# Tuning a minibinder against a DUF5753 protein

The target is a DUF5753 domain-containing protein from Micromonosporaceae.

Target sequence: MDRHADAARLRLDPHPSRTTVLDGAWWPHSTDAATELPALVKALSDLRGEITHVLLNPAEWDLPHPPRAAAGRSVARLGWYTSQPAGLVTVMSDFGRDRFDLLVVPPGASQGSADAALTAAADGGDERRAPELLAGIERAG

Starting minibinder: GIDDDDVELGVYLHNVRLAGKPVTVQLWVARRPSGELAFELFFFDDRTKKAYKPTLADLDAVERLIKARVPYDPSEVFAALR

This is the structural model for those sequences.
């Protein structure tokens, strides 16, 4: 049985808060979007319902940039927006009813740096935005 | 083709002040089989991350912001929301 938490290294804030800037973090295994995004969509669909849209910064992912990612019952449109902040992926469920903002930890981050980032981004009291956390990961690596 | 990465350039505007609230605005763009562009436009309250319902004044302001950033005409999606 494939556990989506093991396949997608994903940590979500277990107690969402109105003050949370990030709702969690995701540590993909590579920068290959065609491989990695279906894994994310599956993991989030199992946790939060149908994932319908995902926004990404195209500079952070290898070409090609697919227009869709399908996993299970979810088929998500992928939006490749140059104005998306660095290190941020935005995920929307139920056609925009809910939005989740996740830090993207670089695949090559050390385990220690990645664990720290996953913890910080899932902490409801952390006010740092994704580019700030990403810069911290890159300095520690 | 997708090789060109003529990214159908949607627009993501973070922390737009609408009625005193921080709002995220997303314009999604797709090309129809006819060759025409089709749009989805979403507004989110940045704090609650739930849908935000724009006023007419909000739509006017956001339309100006988006038109300044894109090489295409998104007017139809704004007209549809009025």
């Amino acid at each position: 049985m494939d556990r989506h938490a093991d396949a997608a290294r994903l940590r979500l804030d277990p107690h969402p808060s109105r003050t949370t800037v990030l709702d969690g973090a995701w540590w993909p295994h590579s920068t290959d979007a065609a491989t990695e995004l279906p894994a994310l969509v599956k993991a989030l669909s199992d946790l939060r319902g149908e994932i319908t849209h995902v926004l990404l910064n195209p500079a952070e992912w290898d070409l090609p940039h697919p227009p869709r990612a399908a996993a299970g019952r979810s088929v998500a449109r992928l939006g490749w927006y140059t104005s998306q902040p660095a290190g941020l992926v935005t995920v929307m469920s139920d056609f925009g009813r809910d939005r989740f903002d996740l830090l993207v930890v670089p695949p090559g981050a050390s385990q220690g740096s990645a664990d720290a980032a996953l913890t910080a981004a899932a902490d409801g009291g952390d006010e740092r935005r994704a580019p700030e956390l990403l810069a911290g990961i890159e300095r520690a690596g | 083709g997708i090789d060109d990465d003529d990214v159908e350039l949607g627009v993501y505007l973070h922390n737009v002040r609408l009625a005193g609230k921080p709002v995220t605005v997303q314009l999604w763009v797709a090309r129809r089989p006819s060759g025409e562009l089709a749009f989805e436009l979403f507004f989110f309250d940045d704090r609650t991350k739930k849908a935000y319902k724009p006023t007419l004044a909000d739509l006017d302001a956001v339309e100006r912001l988006i038109k300044a950033r894109v090489p295409y005409d998104p007017s139809e999606v704004f007209a549809a929301l009025r």

Every structure and binding outcome here comes from computation rather than measurement.

## 1. D5N

Binder Asp5 sits in a loop, with no lasting target contact. Is D5N expected to keep, gain or lose binding? It is likely to keep it. Asn5 hydrogen-bonds to the backbone of target Leu78, apparently to little effect, so the starting design remains the current lead.

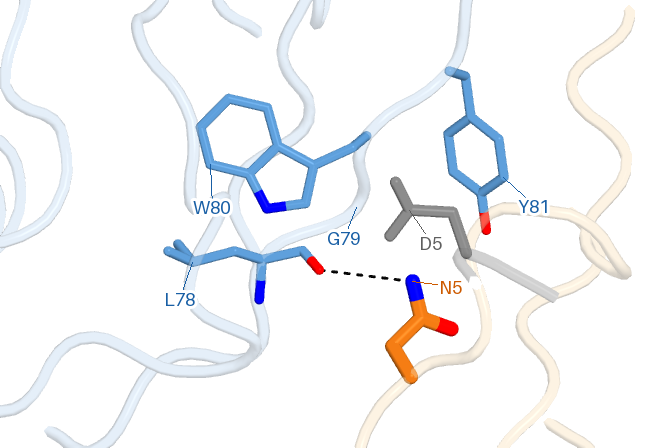
D5N near target Leu78, Gly79, Trp80 and Tyr81 (blue), with the old side chain gray, the new one orange and the old binder overlaid on the new pose. Here and below, any dashes link polar atoms that lie close in one sampled model; only those that persist from model to model count as bonds in the text.

## 2. G10F

Gly10, in the binder's first strand, only grazes target Tyr81. Does G10F reduce binding? No, predicted binding holds. Phe10 rests against target Leu55 and Tyr81, but the added hydrophobic contact brings no clear benefit, and the substitution is not kept.

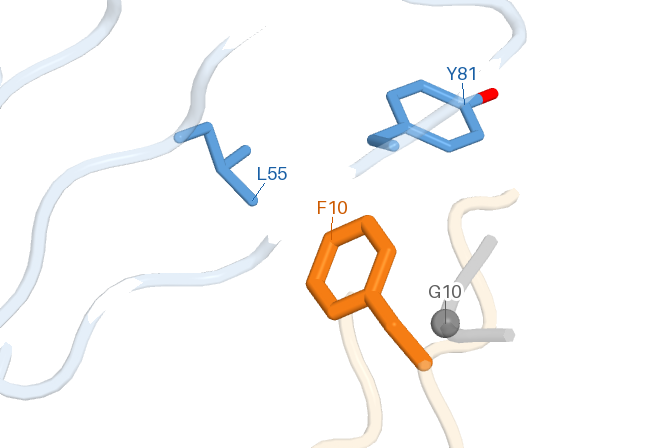
G10F beside target Leu55 and Tyr81.

## 3. W28V

Trp28, in the binder's second strand, lies against target His53, Leu55, Arg77, Leu78 and Gly79. Does W28V weaken the interaction? Yes, the modelled interaction weakens, and the mutant cannot be placed reliably on the target. Valine is probably too small to cover this broad patch. Trp28 stays.

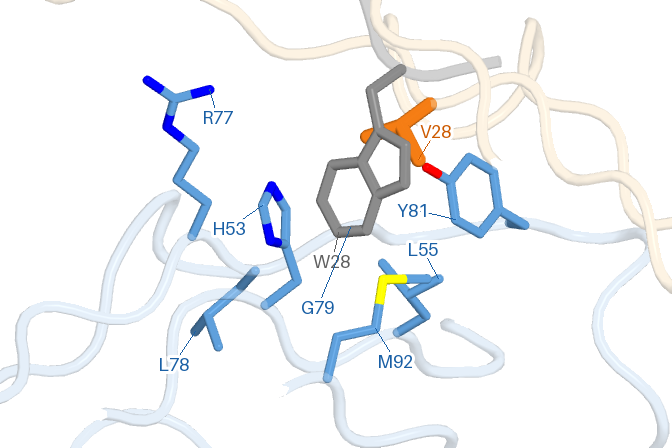
W28V with target residues including His53, Leu55, Arg77, Leu78 and Gly79.

## 4. D5Y

Binder Asp5 still lacks a steady partner on the target. Is binding better after D5Y, or not? Not better: the prediction is about the same. Tyr5 leans on target Arg77, and binder Asp4 forms a salt bridge with target Arg68. These contacts seem to add little, and Asp5 is retained.

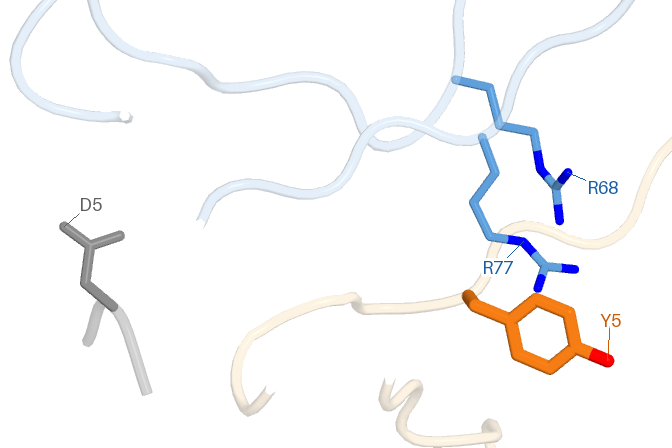
D5Y near target Arg68 and Arg77, with the old binder overlaid on the new pose.

## 5. A19G

Ala19 occupies a binder loop and does not consistently touch the target. In which direction does A19G shift affinity? Neither; predicted affinity is essentially unchanged. Gly19 finds no partner either. A backbone hydrogen bond appears between binder Ala51 and target Arg97, but the current lead stands.

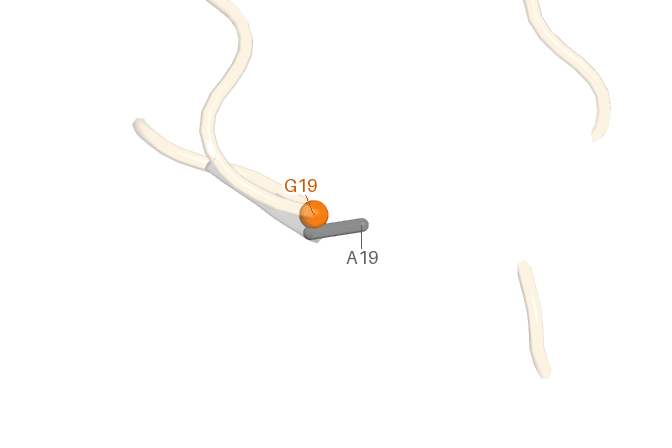
A19G, with the old binder overlaid on the new pose and no target residue close enough to draw.

## 6. R47H

Binder loop residue Arg47 just brushes target Arg18. Could R47H give the binder a tighter hold? No, the computed hold stays similar. His47 makes the same glancing contact, probably too slight for the change in charge to matter. Arg47 stays.

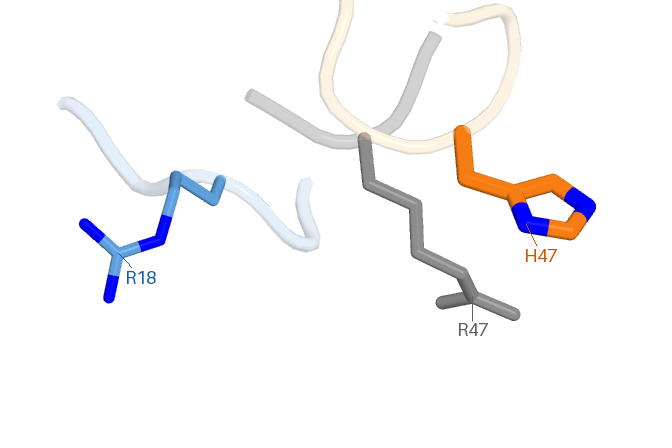
R47H beside target Arg18.

## 7. K53D

Lys53, also in a binder loop, has no regular contact with the target. Should we expect K53D to keep, gain or lose binding? It is predicted to gain binding, and the mutant becomes the current lead.

Asp53 makes no steady contact either. Elsewhere, binder Glu40 and Lys50 settle against target His53 and Asp98 respectively, and binder Ala51 bonds to the backbone of target Arg97. That bond also appears with A19G, without benefit, so the contacts do not readily explain the gain.

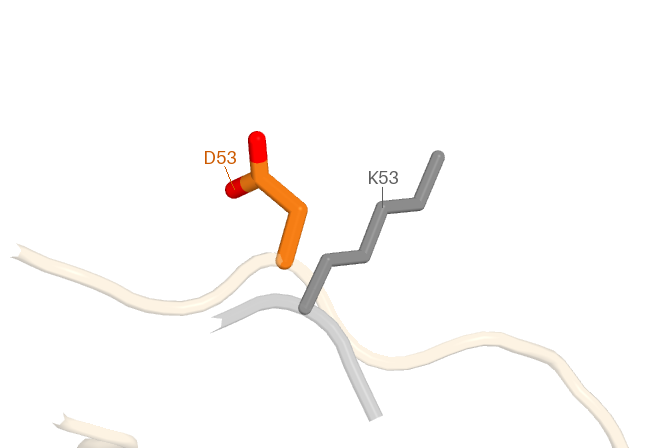
K53D, with no target residue close enough to draw.

## 8. W28F

Binder Trp28 covers target His53, Leu55 and Arg77 through Gly79. Does W28F reduce binding? Yes, it reduces predicted binding. Phe28 touches the same residues plus target Tyr81, while binder Glu40 loses its packing against target His53. Together with W28V, this suggests that the large indole fills the site better than smaller side chains, even an aromatic one. Trp28 is kept.

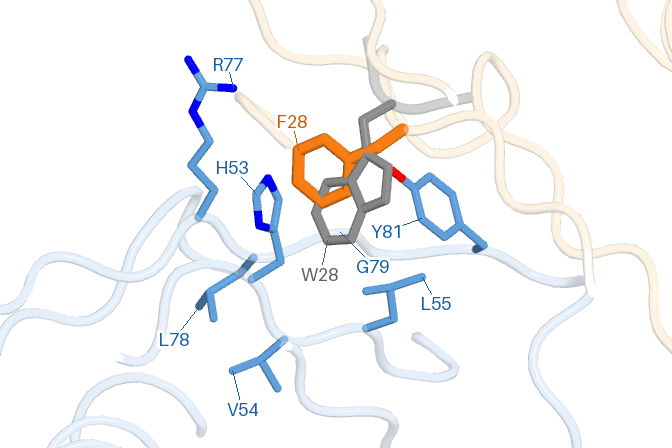
W28F with target residues including His53, Leu55, Arg77 and Tyr81.

## 9. K50A

Binder loop residue Lys50 lies along target Asp98 and forms a salt bridge with it. Does K50A weaken the interaction? Yes, the interaction is predicted to weaken.

Ala50 only skims target Arg18. Its neighbours suffer too: binder Lys49 loses its backbone bond to target Arg99 and its salt bridge to target Asp101, and binder Ala51 loses its bond to target Arg97. Lys50 may help seat the whole loop, and it stays.

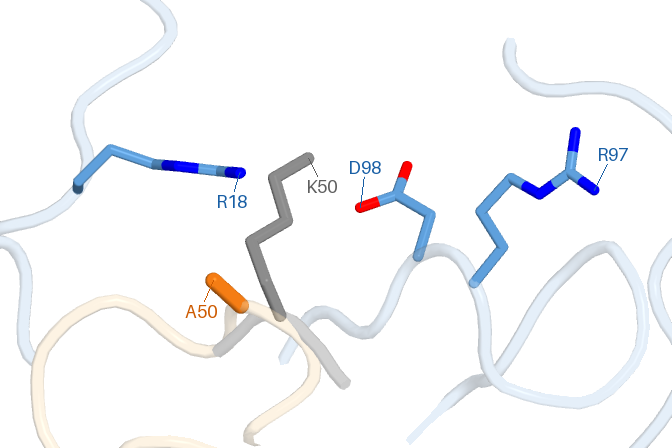
K50A near target Arg18, Arg97 and Asp98.

## 10. K49R

In the same binder loop, Lys49 pairs with target Asp23 and Asp101 and hydrogen-bonds to the target backbone at Thr20, Val21 and Arg99. Is binding better after K49R, or not? No, it is computed to be worse.

Arg49 keeps the hydrogen bonds and the bridge to Asp23, but misses Asp101 and puts its charge near the positive target Arg99. Lysine's compact amine probably fits between the two acids better, and the current lead is unchanged.

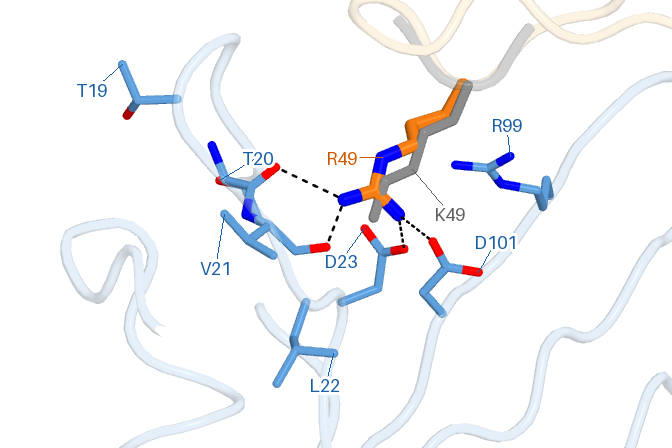
K49R with target residues including Thr20, Val21, Asp23, Arg99 and Asp101.

## 11. F44I

Phe44, in the binder's third strand, presses against target Met92, Gly96 and Arg99. Which way does F44I move affinity? Downward; predicted affinity drops sharply, and no dependable bound arrangement emerges. A shorter, β-branched side chain presumably cannot reproduce the ring's reach and flat face. The substitution is dropped.

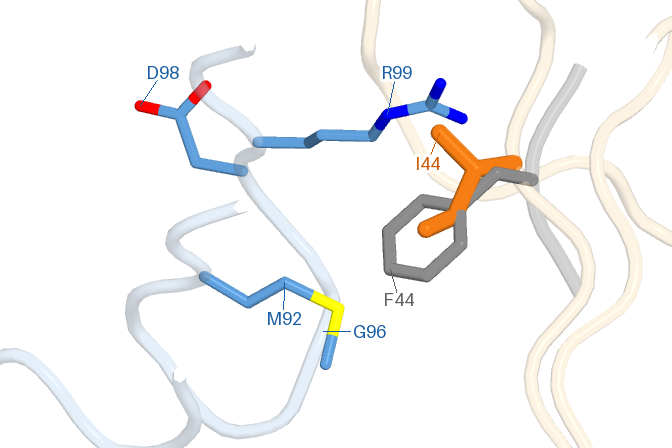
F44I with target Met92, Gly96, Asp98 and Arg99.

## 12. L13A

Leu13 belongs to the binder's first strand and has no stable target partner. Could L13A tighten the binder's hold? Yes, the modelled hold is tighter, making L13A/K53D the current lead.

The binder shifts, and Ala13 both touches target Tyr81 and forms a backbone hydrogen bond with it. Binder Ile2 and Asp4 gain backbone bonds to target Arg77 and Arg68 respectively, while some packing on target Leu55 is lost. Trimming the side chain may let the strand settle closer to the target.

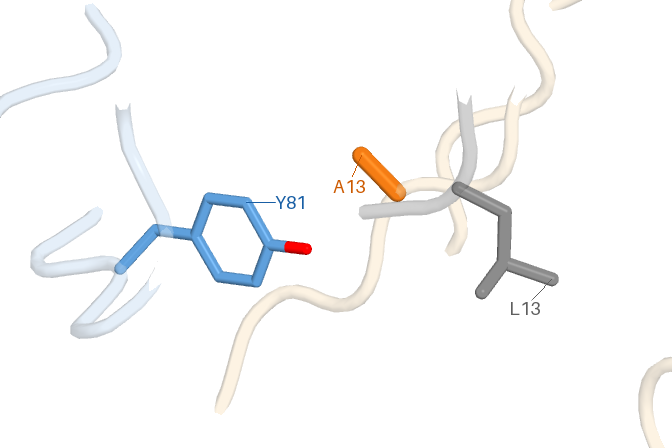
L13A beside target Tyr81.

## 13. E40A

From the binder's third strand, Glu40 hydrogen-bonds to target His53 and forms a salt bridge with target Arg77. Is E40A likely to keep, gain or lose binding? It is expected to lose a great deal, and the mutant's placement becomes uncertain. Alanine can make neither polar interaction, which probably removes an anchor. Glu40 stays.

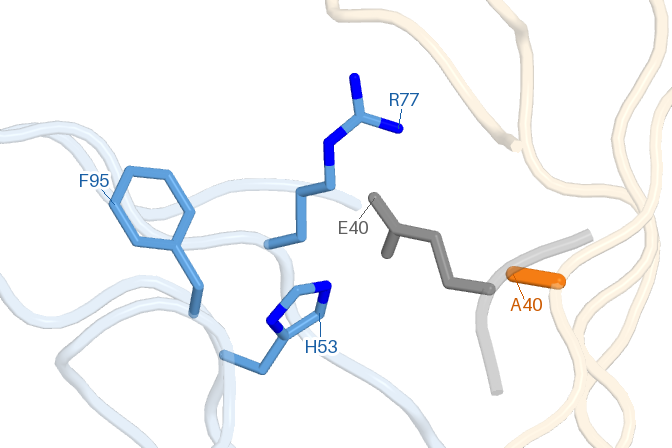
E40A with target His53, Arg77 and Phe95.

## 14. F44E

Binder Phe44 still rests on target Met92, Gly96 and Arg99. Does F44E reduce binding? Yes, computed binding falls, so Phe44 remains.

Glu44 still touches Met92 and Arg99 and adds a salt bridge to the latter, but loses Gly96. The charge pair may soften the loss, yet this mutant and F44I both suggest that the patch prefers a flat aromatic ring.

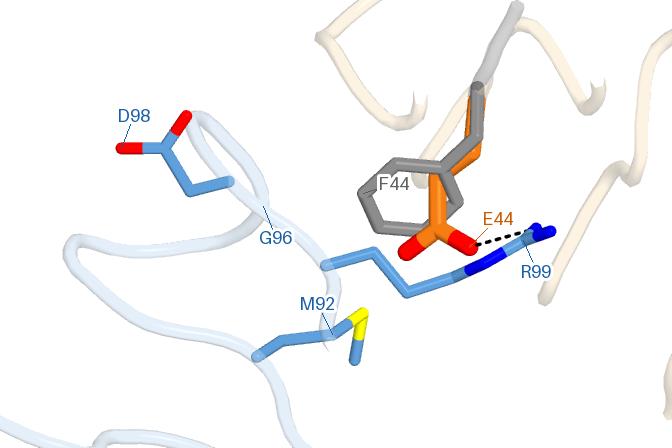
F44E with target Met92, Gly96, Asp98 and Arg99.

## 15. V11M

Val11, in the binder's first strand, nestles against target Leu55 and Gly79. Does V11M weaken the interaction? Yes, the predicted interaction is far weaker.

Met11 keeps Leu55 but trades Gly79 for target Tyr81, and binder Ala51 loses its contacts with target Arg97. The longer side chain may disturb how the binder sits, though the contacts alone hardly explain so large a drop. Val11 is retained.

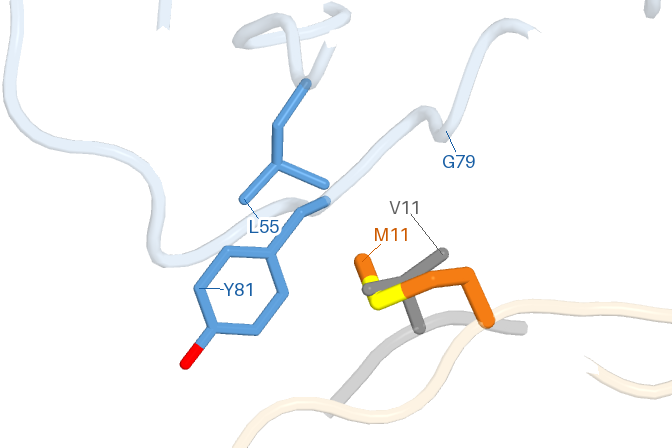
V11M with target Leu55, Gly79 and Tyr81.

## 16. E8K

On the same binder strand, Glu8 forms salt bridges with target Arg68 and Arg77 and lies against the latter. Is binding better after E8K, or not? No, it is predicted to be much worse. Lys8 keeps only the packing on Arg77. A positive charge beside two arginines, with no replacement polar bonds, is the likely problem. The current lead stands.

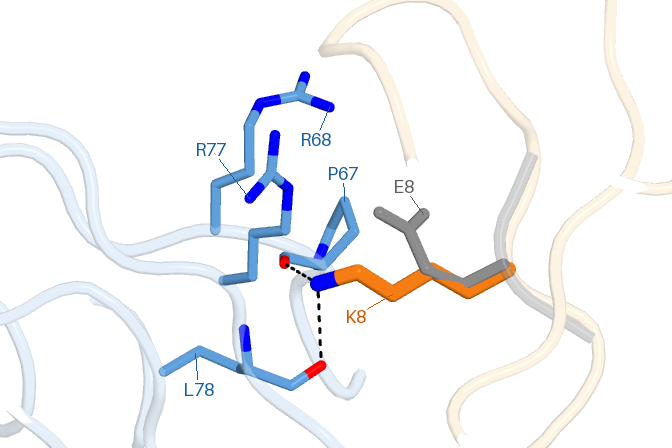
E8K with target Pro67, Arg68, Arg77 and Leu78.

## 17. E8N

Binder Glu8 is thus still paired with target Arg68 and Arg77. In which direction does E8N shift affinity? Upward; predicted affinity rises, and the substitution joins the current lead.

Asn8 gives up the salt bridges but stays against target Arg77, hydrogen-bonding to it and to the target backbone at Pro67 and Leu78. An amide can both donate and accept hydrogen bonds, which may suit this spot better than either charged side chain.

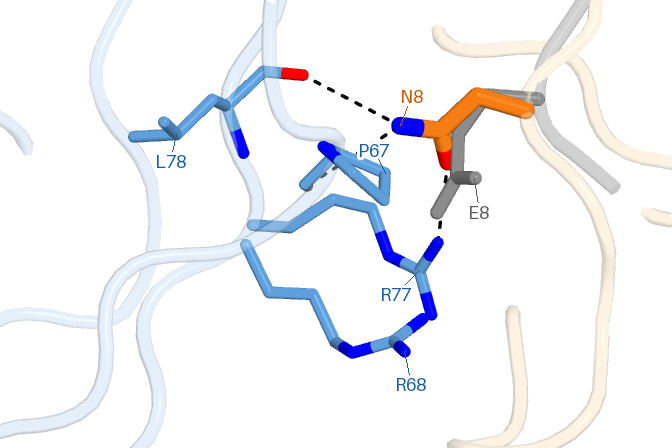
E8N with target Pro67, Arg68, Arg77 and Leu78.

## The resulting design

The best design overall is E8N/L13A/K53D, predicted to bind far better than the starting minibinder, with a confidently modelled interface.

Final sequence: GIDDDDVNLGVYAHNVRLAGKPVTVQLWVARRPSGELAFELFFFDDRTKKAYDPTLADLDAVERLIKARVPYDPSEVFAALR

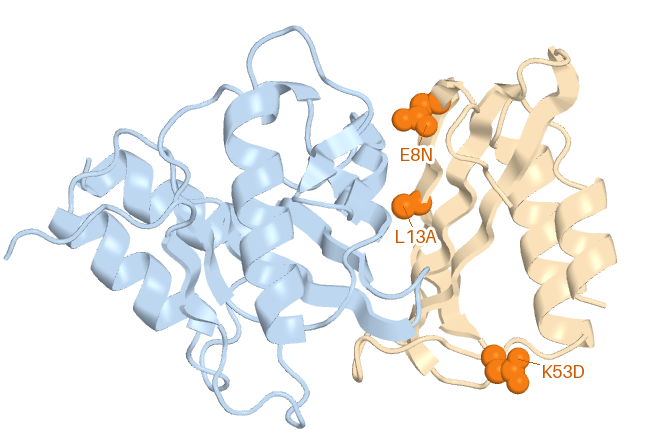
The whole final complex, with the target pale blue, the binder pale orange and the E8N/L13A/K53D side chains as orange spheres.

## What this target wants from a binder

The predictions favor compact side chains along the binder's first strand: Asn8 bonding around target Arg77, Val11 against target Leu55 and Gly79, and Ala13 beside target Tyr81.

They also favor two aromatic anchors, binder Trp28 over target His53 and Arg77 through Gly79, and binder Phe44 on target Met92, Gly96 and Arg99. Binder Glu40 supplies a hydrogen bond to target His53. In the binder loop, Lys49 pairs with target Asp23 and Asp101, and Lys50 with target Asp98. Aspartate is preferred to lysine at binder position 53, for reasons that remain unclear.

The binder changes to avoid, by these predictions, are shrinking Trp28, replacing the Phe44 ring, cutting Glu40 or Lys50 back to alanine, swapping Lys49 for arginine, lengthening Val11 and placing a positive charge at position 8. The substitutions tried at binder positions 5, 10, 19 and 47 make little difference, even when they add contacts.